Researcher: The target is the crossover junction endodeoxyribonuclease RuvC from Prevotella.

Target sequence: MKVLGIDPGKGGGLAVIDSESHEVIDVTAMPETLADISDFVERHKDAQCAYIEIVHSMPKQGVSSTFTFGQFYGYVQMAVACHKIRCIDVLPSKWQTALSVKSKKDESYTQHKTRLKGKAQQLFPKTKVTLKNADALLIAEYGRMKENGSL

Starting minibinder: EEEEEEEEFSEEDLKKLKKQAKEMVKFLKSKVDEGSISEDTINDALDVYLKSQYYIAKILYKSGLISKASLKRIIRLVYRVVFSS

Predicted complex (target, then binder):
């Protein structure tokens, strides 16, 4: 079973894992264009499901950055819908709790991102994990756990 | 700082949103013309796109970045673009 993990927005990424082999099938930083995002999802249109991170607000973001987030969020949602892939929303707190990677008291944003990258690299040792693709990989892993009944 | 009105969804922002929505509709129609997706799929994809933009407009509102009036303007704009094509 293929699970698609989505960290939405221009600064996010896309990941596909095989839930049986626990291998990364594909991963990328969020492509720059609608066409490239669509092509990635189309190449993996056989995915059983997609897990996409959602938030309820972005209090430290301006109008412009939130608009850019929305542009890419819309691209990804459209691409998934084009292939009728079942799409499940997940809050950052949910997948971070399930993977035991919630931020720690006094941990900086950068320290937390580094720890998330480290967790993704530990889970997927054969993959080149980056700060940009780590969250998508972790969201895909959360999806694998949910679909397998491990959560 | 001299920056002002960054807290509202400007007329320029509305023009960008309109352009984005039109490009999305055009892209989906090209996929149907190629035979890559069915006519039924385009309607579902447009609905998902519309709901995604409503979701983002709600985030802007909940974050205190736009007024409720601007939220309503965004919703009406995207709906009109999607269903006028």
């Amino acid at each position: 079973m293929k699970v698609l993990g989505i960290d939405p927005g221009k600064g996010g990424g896309l990941a596909v894992i095989d839930s049986e082999s626990h291998e990364v099938i594909d991963v990328t930083a969020m492509p720059e264009t609608l066409a490239d995002i669509s092509d990635f999802v189309e190449r993996h249109k056989d995915a059983q499901c997609a897990y996409i991170e959602i938030v309820h607000s972005m209090p430290k973001q301006g109008v412009s950055s939130t608009f850019t987030f929305g542009q890419f969020y819309g691209y990804v949602q459209m691409a998934v819908a084009c292939h009728k892939i079942r799409c499940i929303d997940v809050l950052p707190s949910k997948w971070q709790t399930a993977l035991s990677v919630k931020s720690k008291k006094d941990e900086s944003y950068t320290q937390h991102k580094t720890r998330l990258k480290g967790k993704a690299q530990q889970l997927f040792p054969k993959t080149k994990v980056t700060l940009k693709n780590a969250d998508a990989l972790l969201i895909a892993e959360y999806g694998r756990m949910k679909e397998n009944g491990s959560l | 700082e001299e920056e002002e009105e960054e807290e509202e969804f400007s007329e320029e922002d509305l023009k960008k949103l309109k352009k984005q929505a039109k490009e999305m509709v055009k892209f989906l129609k090209s996929k149907v013309d190629e035979g890559s997706i069915s006519e039924d799929t385009i309607n579902d994809a447009l609905d998902v796109y519309l709901k995604s933009q409503y979701y983002i407009a709600k985030i802007l509102y909940k974050s205190g970045l736009i007024s409720k009036a601007s939220l309503k303007r965004i919703i009406r704009l995207v709906y009109r673009v999607v269903f006028s094509s």

Modeller: All the structures and binding changes here are computational predictions, not experimental observations.

Researcher: What does K31Y+I37E+I56R do to the binder?

Modeller: Predicted affinity is about unchanged, so the starting design remains our reference, the best so far. Tyr31 trades a salt bridge with target Glu42 for a hydrogen bond to target Ser38, and Glu37 only grazes target Cys82. Arg56 gives up packing on target Phe69 and Tyr73 but hydrogen-bonds to the target's Phe67 backbone. Gains and losses may cancel.

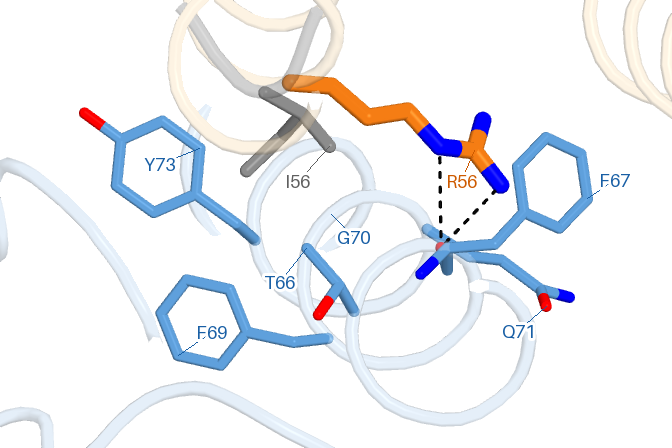
I56R near target Phe67, Phe69, Gly70 and Tyr73, with the old side chain gray, the new one orange and target residues blue. In every panel, a dashed line is a polar contact in that particular model; the text counts only contacts that most of the models share.

Researcher: How about K16H+F27T+I56L?

Modeller: That mutant is predicted to bind far worse. In the first helix, His16 loses target Phe67, and the small Thr27 no longer reaches target Ser38 or Met78. Leu56 keeps isoleucine's partners, so I suspect the lost packing along the first helix.

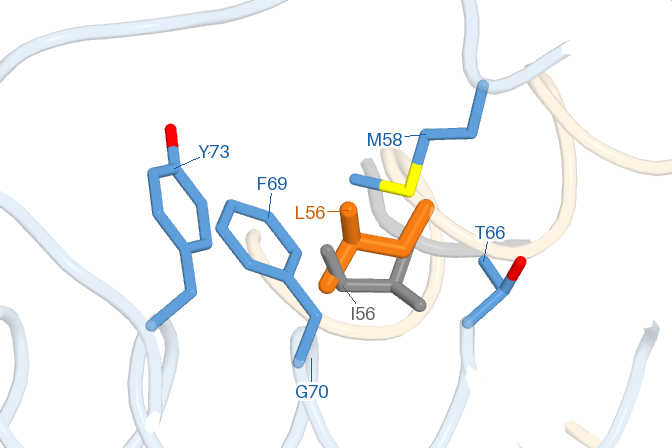
I56L beside target Phe69, Gly70 and Tyr73.

Researcher: And I37V+Q53H?

Modeller: Computed binding stays about level, and the reference stands. Val37, in a loop, still rests on target Cys82. His53 loses glutamine's hydrogen bond to the target's Gly70 backbone, which may be dispensable or offset by new packing from binder Tyr49.

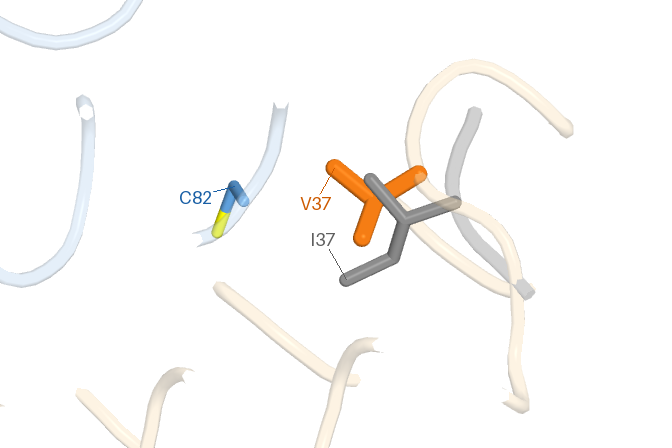
I37V beside target Cys82.

Researcher: What happens with Q20T+Y55H?

Modeller: Predicted affinity increases, and this becomes the reference. Where Gln20 only packed against target Gln71, Thr20 also hydrogen-bonds to it and touches target Tyr75. His55, in the second helix, retains tyrosine's contacts with target Ile54, Tyr73 and the Val55 backbone. The added hydrogen bond is a plausible cause, but either mutation could contribute.

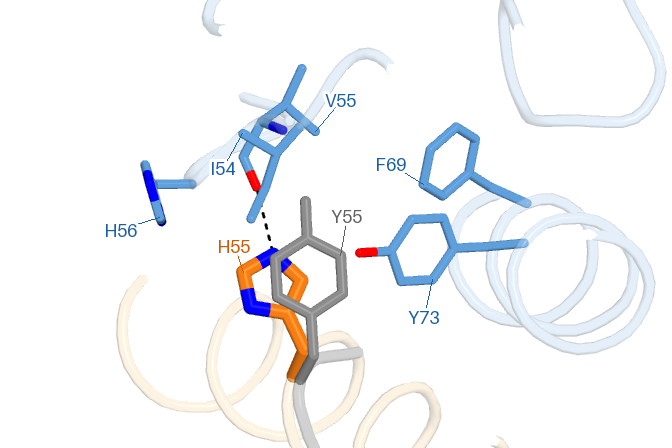
Y55H near target Ile54, Val55 and Tyr73.

Researcher: What about K16F+F27L+V48T?

Modeller: It underperforms in silico. Phe16 exchanges the hydrogen bond that lysine makes to target Thr68 in the reference for packing on target Phe67 and Gln71. Leu27 holds target Leu34 but loses Ala35 and Ser38, while Thr48 puts a hydroxyl against target Gln77 and Ala81. Any of the three could be responsible.

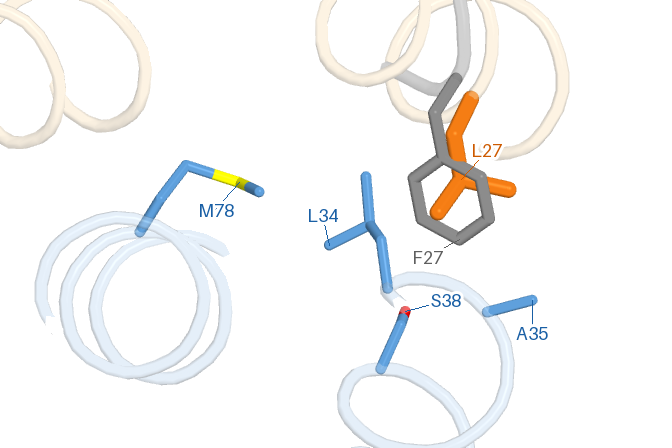
F27L near target Leu34, Ala35, Ser38 and Met78.

Researcher: And V48T+Y49F?

Modeller: This comes out behind in the prediction. Thr48 keeps valine's partners and Phe49 still lies on target Gly74, though binder Ser52 loses target Gln77. The contacts explain little. Both mutants containing V48T do worse, so partly burying a hydroxyl there may be costly.

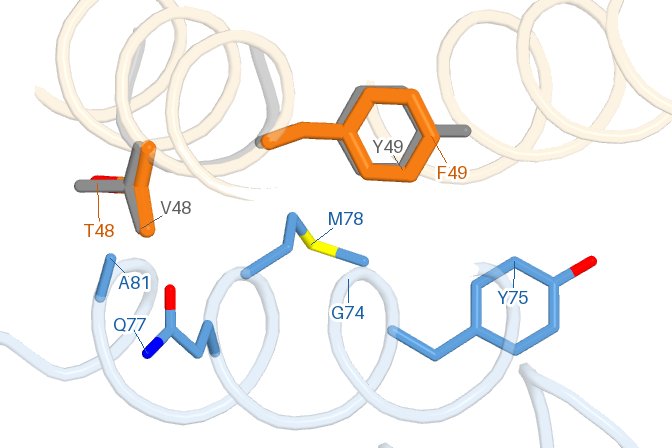
V48T+Y49F near target Gly74, Gln77 and Ala81.

Researcher: Does E23D+D40E change anything?

Modeller: Computed binding hardly moves, so the reference stays. Both mutations preserve the charge at the edge of the interface. Position 23 grazes target Leu34 either way, and position 40 loses only a faint contact with target Lys84.

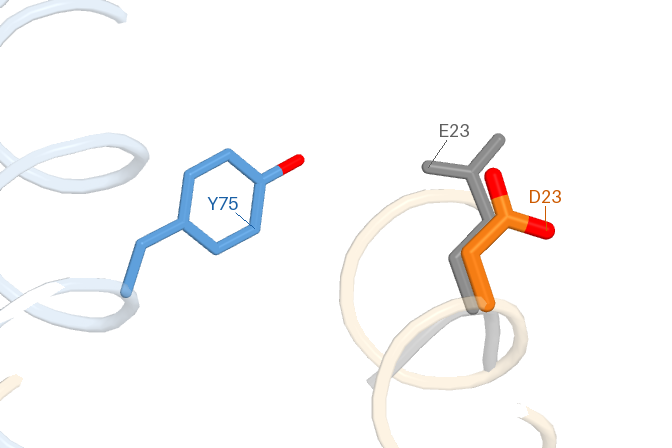
E23D near target Tyr75.

Researcher: How does K16F+L60A fare?

Modeller: It is predicted to bind better and takes over as the reference. Phe16 replaces lysine's hydrogen bond with packing across target Phe67, Thr68 and Gln71. Ala60 leaves leucine's partners, target Val63 and Thr66, for Phe67, which binder Ile66 now touches too. Surrounding that aromatic ring with nonpolar groups probably helps, though I can't divide the credit.

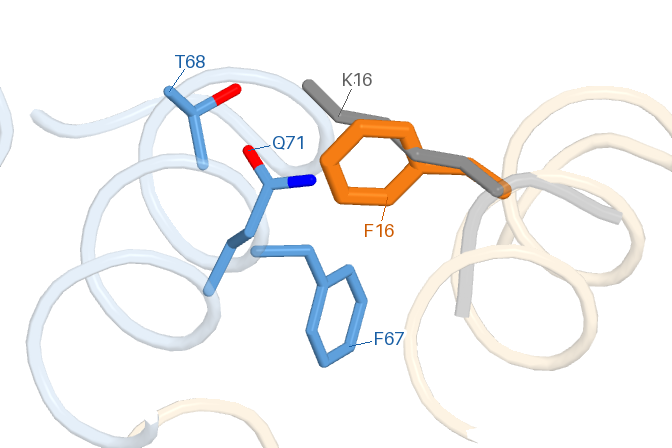
K16F beside target Phe67, Thr68 and Gln71.

Researcher: What about E4D+R76K?

Modeller: Predicted affinity is essentially the same, and neither is kept. Position 4 in the opening loop and position 76 in the third helix keep their charges and have no lasting target contact before or after.

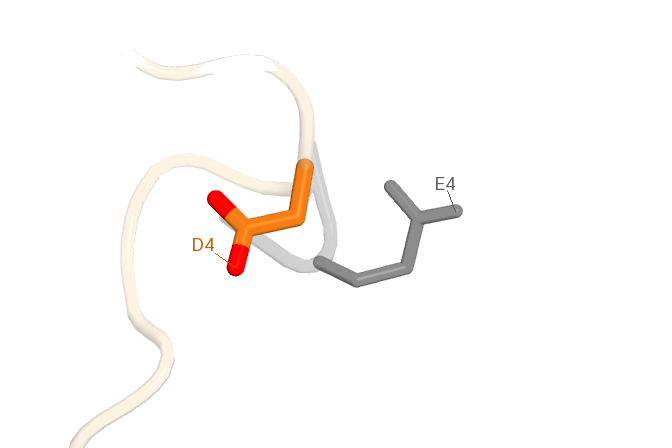
E4D, with the old binder overlaid on the new pose and no target residue close enough to draw.

Researcher: And K31L+Y49F?

Modeller: It ties with the reference in silico, so neither mutation carries forward. Leu31 gives up the salt bridge to target Glu42 and just brushes Ser38, again suggesting that this charge pair matters little. Phe49 still covers target Gly74. Its apparent tolerance here points to V48T as the earlier liability.

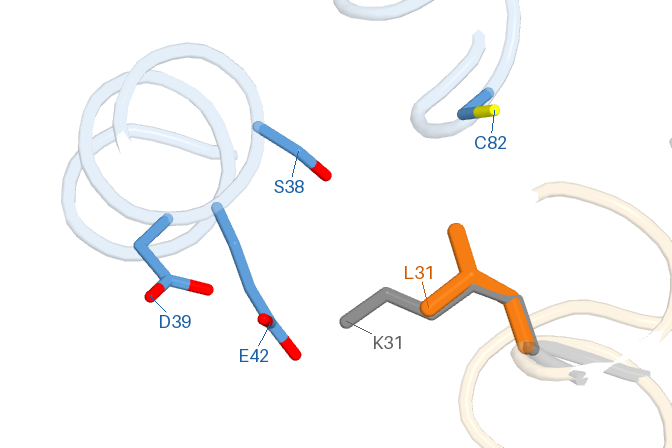
K31L near target Ser38 and Glu42.

Researcher: What does F16S+M24Y give?

Modeller: Computed binding goes down sharply. Ser16 loses all of phenylalanine's contacts. Tyr24 keeps methionine's partners, target Tyr75 and Met78, and adds Leu34, Gly74 and backbone hydrogen bonds. Yet binder Ile17 is not part of this design, and its Leu17 loses target Phe67 while its Phe27 loses Met78. The larger residue at 24 may crowd its neighbours, compounding the missing ring at 16.

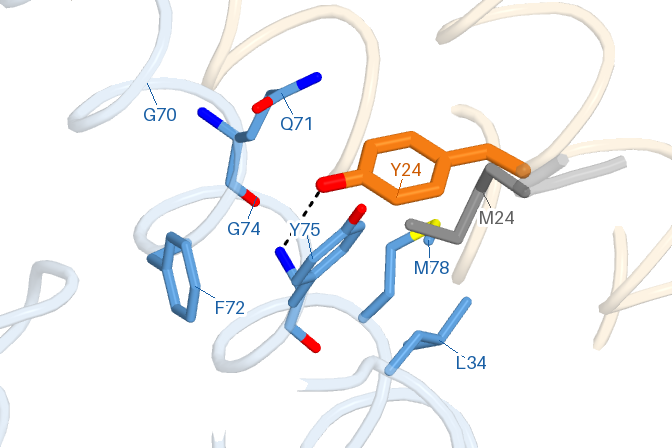
M24Y among target Leu34, Gln71, Gly74, Tyr75 and Met78.

Researcher: How about F16Q+E23L+S52K?

Modeller: It comes out far behind in the prediction. Gln16 makes no steady contact, and Leu23 loses glutamate's light touch on target Leu34 and Tyr75. Lys52 keeps serine's packing on target Tyr73 and Gln77 and adds a hydrogen bond to Gln77, which apparently cannot offset the losses.

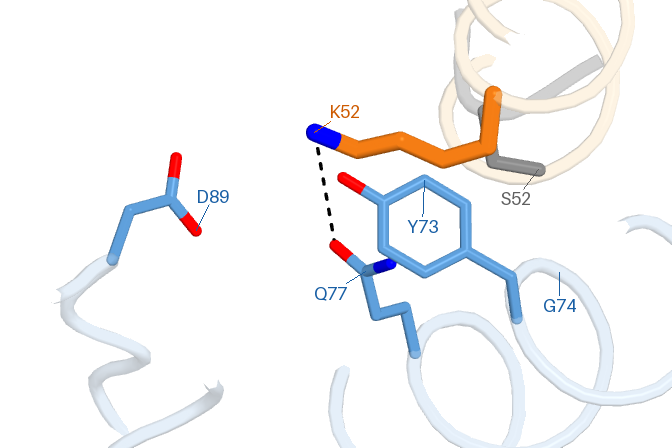
S52K near target Tyr73, Gly74 and Gln77.

Researcher: And M24W+L65T?

Modeller: Predicted affinity decreases steeply. Trp24 adds target Leu34 and Gly74, while Thr65, in a loop, keeps target Val63 but loses Gly62. As with Tyr24, binder Phe27, which had reached target Met78, loses it, and binder Ser52 loses target Gln77. A big ring at 24 may wedge the surfaces apart, although L65T could share the blame.

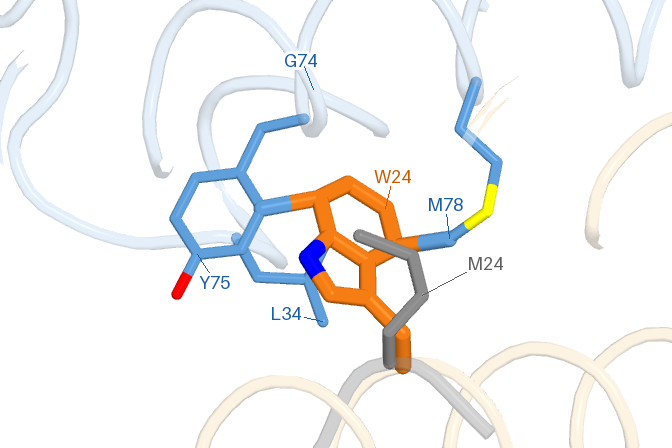
M24W among target Leu34, Gly74, Tyr75 and Met78.

Researcher: What happens with F16Y+F27M?

Modeller: This underperforms badly in silico. Tyr16 retains target Gln71 but loses Phe67 and Thr68, so being aromatic may not suffice at 16. Met27 keeps target Leu34 and Ser38 but misses Ala35 and Met78, perhaps because a flexible chain covers less than a flat ring.

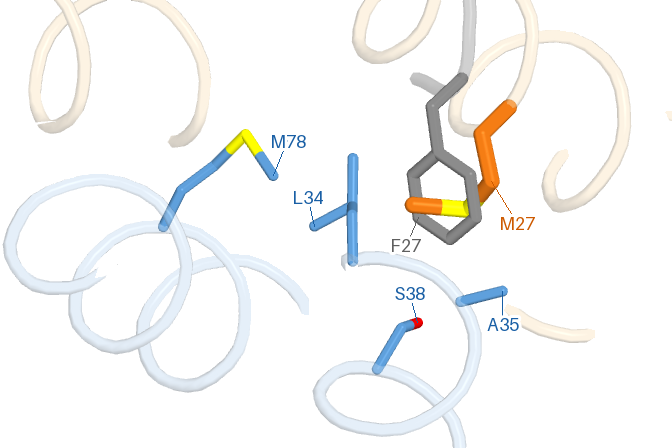
F27M near target Leu34, Ala35, Ser38 and Met78.

Researcher: And F16L+I37V?

Modeller: The mutant is predicted to bind worse. Leu16 merely skims target Gln71, whereas Val37 maintains the contact with target Cys82. Since I37V appeared in a neutral mutant earlier, the lost phenylalanine packing is the likelier cause.

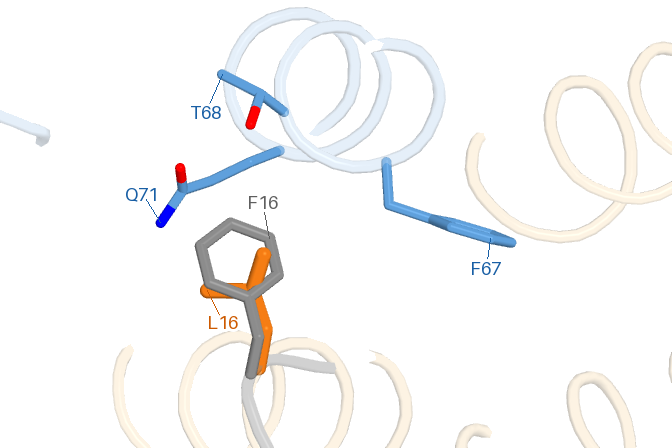
F16L near target Phe67, Thr68 and Gln71.

Researcher: What about F16A+L17M?

Modeller: Computed binding goes down. Met17 packs on target Phe67 as leucine does, but Ala16 has no lasting contact. Every mutant that removes Phe16 loses its contact with target Phe67 and falls behind, although each carries other mutations too.

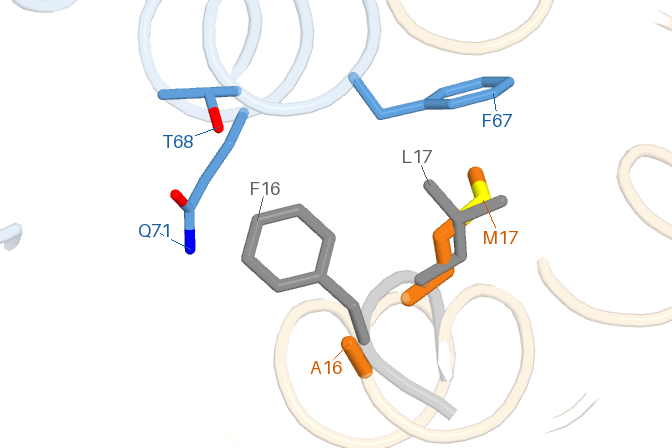
F16A+L17M near target Phe67, Thr68 and Gln71.

Researcher: How does L17I+F27Y+I42M do?

Modeller: It outperforms the reference in silico and replaces it. Tyr27 preserves the ring's packing on target Leu34, Ala35, Ser38 and Met78, and its hydroxyl can account for a new hydrogen bond to Ser38. Ile17 stays on target Phe67, and position 42 remains out of contact. Binder Glu8, Glu23 and Leu28 also gain packing. F27Y offers the clearest explanation, but it isn't isolated.

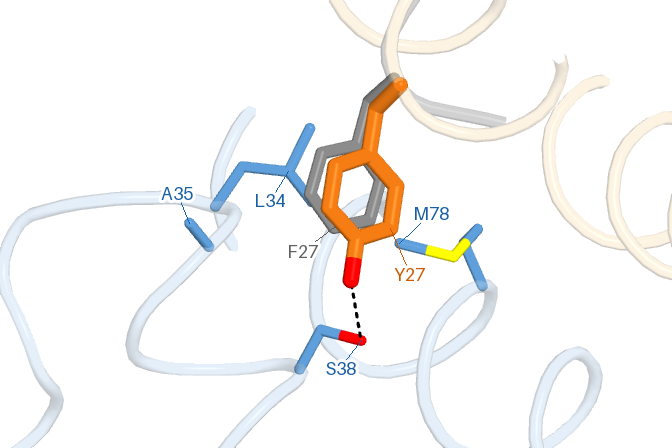
F27Y beside target Leu34, Ala35, Ser38 and Met78.

Researcher: And E8F+T41F?

Modeller: Predicted affinity decreases. Phe8 has less contact with target Val63 than glutamate does. Phe41 extends from threonine's partner, target Cys82, to Ala81 and Lys84, but binder Leu28 and Ala45 both lose Cys82. The ring may displace an existing snug fit.

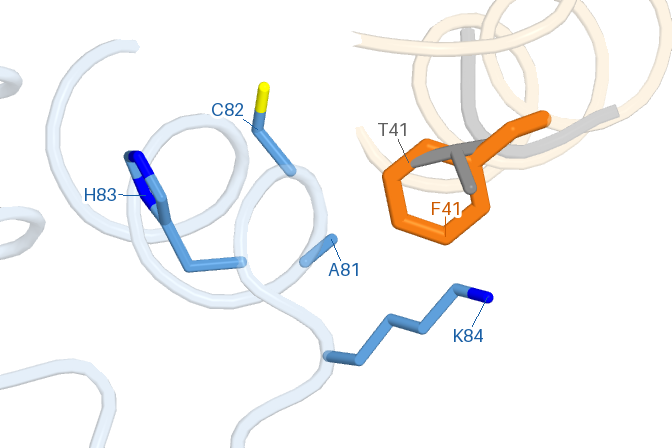
T41F near target Ala81, Cys82 and Lys84.

Researcher: What does E23P+I59L+I66E do?

Modeller: It is predicted to bind much worse. Pro23 loses packing on target Leu34 and Tyr75, along with a hydrogen bond to Tyr75, and proline may distort the first helix. Leu59 lets go of target Ser57. The charged Glu66 abandons target Phe67, as does binder Phe9. Several of these changes could be costly.

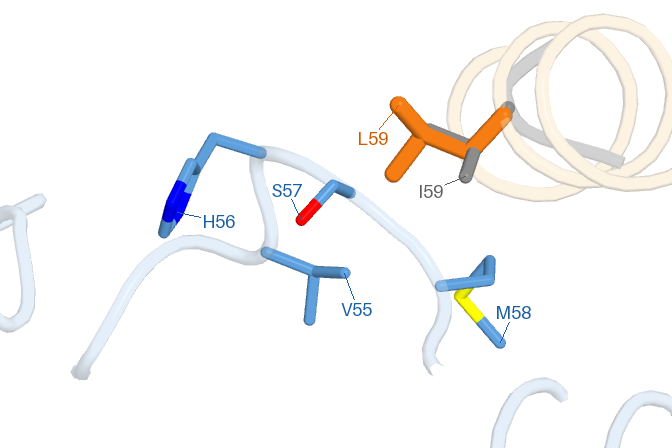
I59L beside target Val55, His56, Ser57 and Met58.

Researcher: Which design is best overall?

Modeller: The one carrying K16F+L17I+Q20T+F27Y+I42M+Y55H+L60A, which is predicted to bind far better than the start.

Its sequence is: EEEEEEEEFSEEDLKFIKKTAKEMVKYLKSKVDEGSISEDTMNDALDVYLKSQYHIAKIAYKSGLISKASLKRIIRLVYRVVFSS

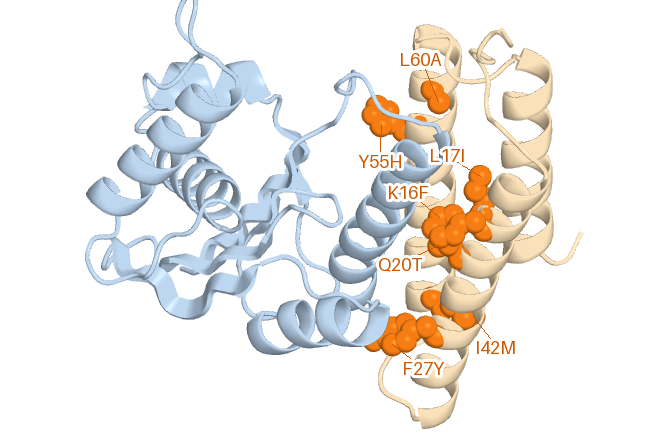
The final complex, with the target pale blue, the binder pale orange and side chains that differ from the start as orange spheres.

Researcher: So what does this target want from a binder?

Modeller: The predictions favor nonpolar enclosure of target Phe67, supplied by binder Phe9, Phe16, Ile17, Ile56, Ala60, Ile66 and Ile74, with phenylalanine the preferred residue at 16. They also favor an aromatic ring at 27 over target Leu34, Ala35, Ser38 and Met78, ideally a tyrosine that hydrogen-bonds to Ser38. Binder Thr20 adds a hydrogen bond to target Gln71, while His55 and Ile59 meet the target loop from Ile54 to Met58.

Modest side chains appear to suit the tight spots: methionine at 24 against target Tyr75 and Met78, threonine at 41 against Cys82, and valine at 48 against Gln77 and Ala81. The binder's salt bridge at 31 seems optional, and conservative swaps outside the interface change little.

The predictions argue against replacing Phe16, losing the ring at 27, putting bulky aromatics at 24 or 41, or making 48 polar, and more tentatively against proline at 23 or a charge at 66. These are inferences from combined mutations, but extra contacts at one position repeatedly fail to pay when its neighbours lose theirs.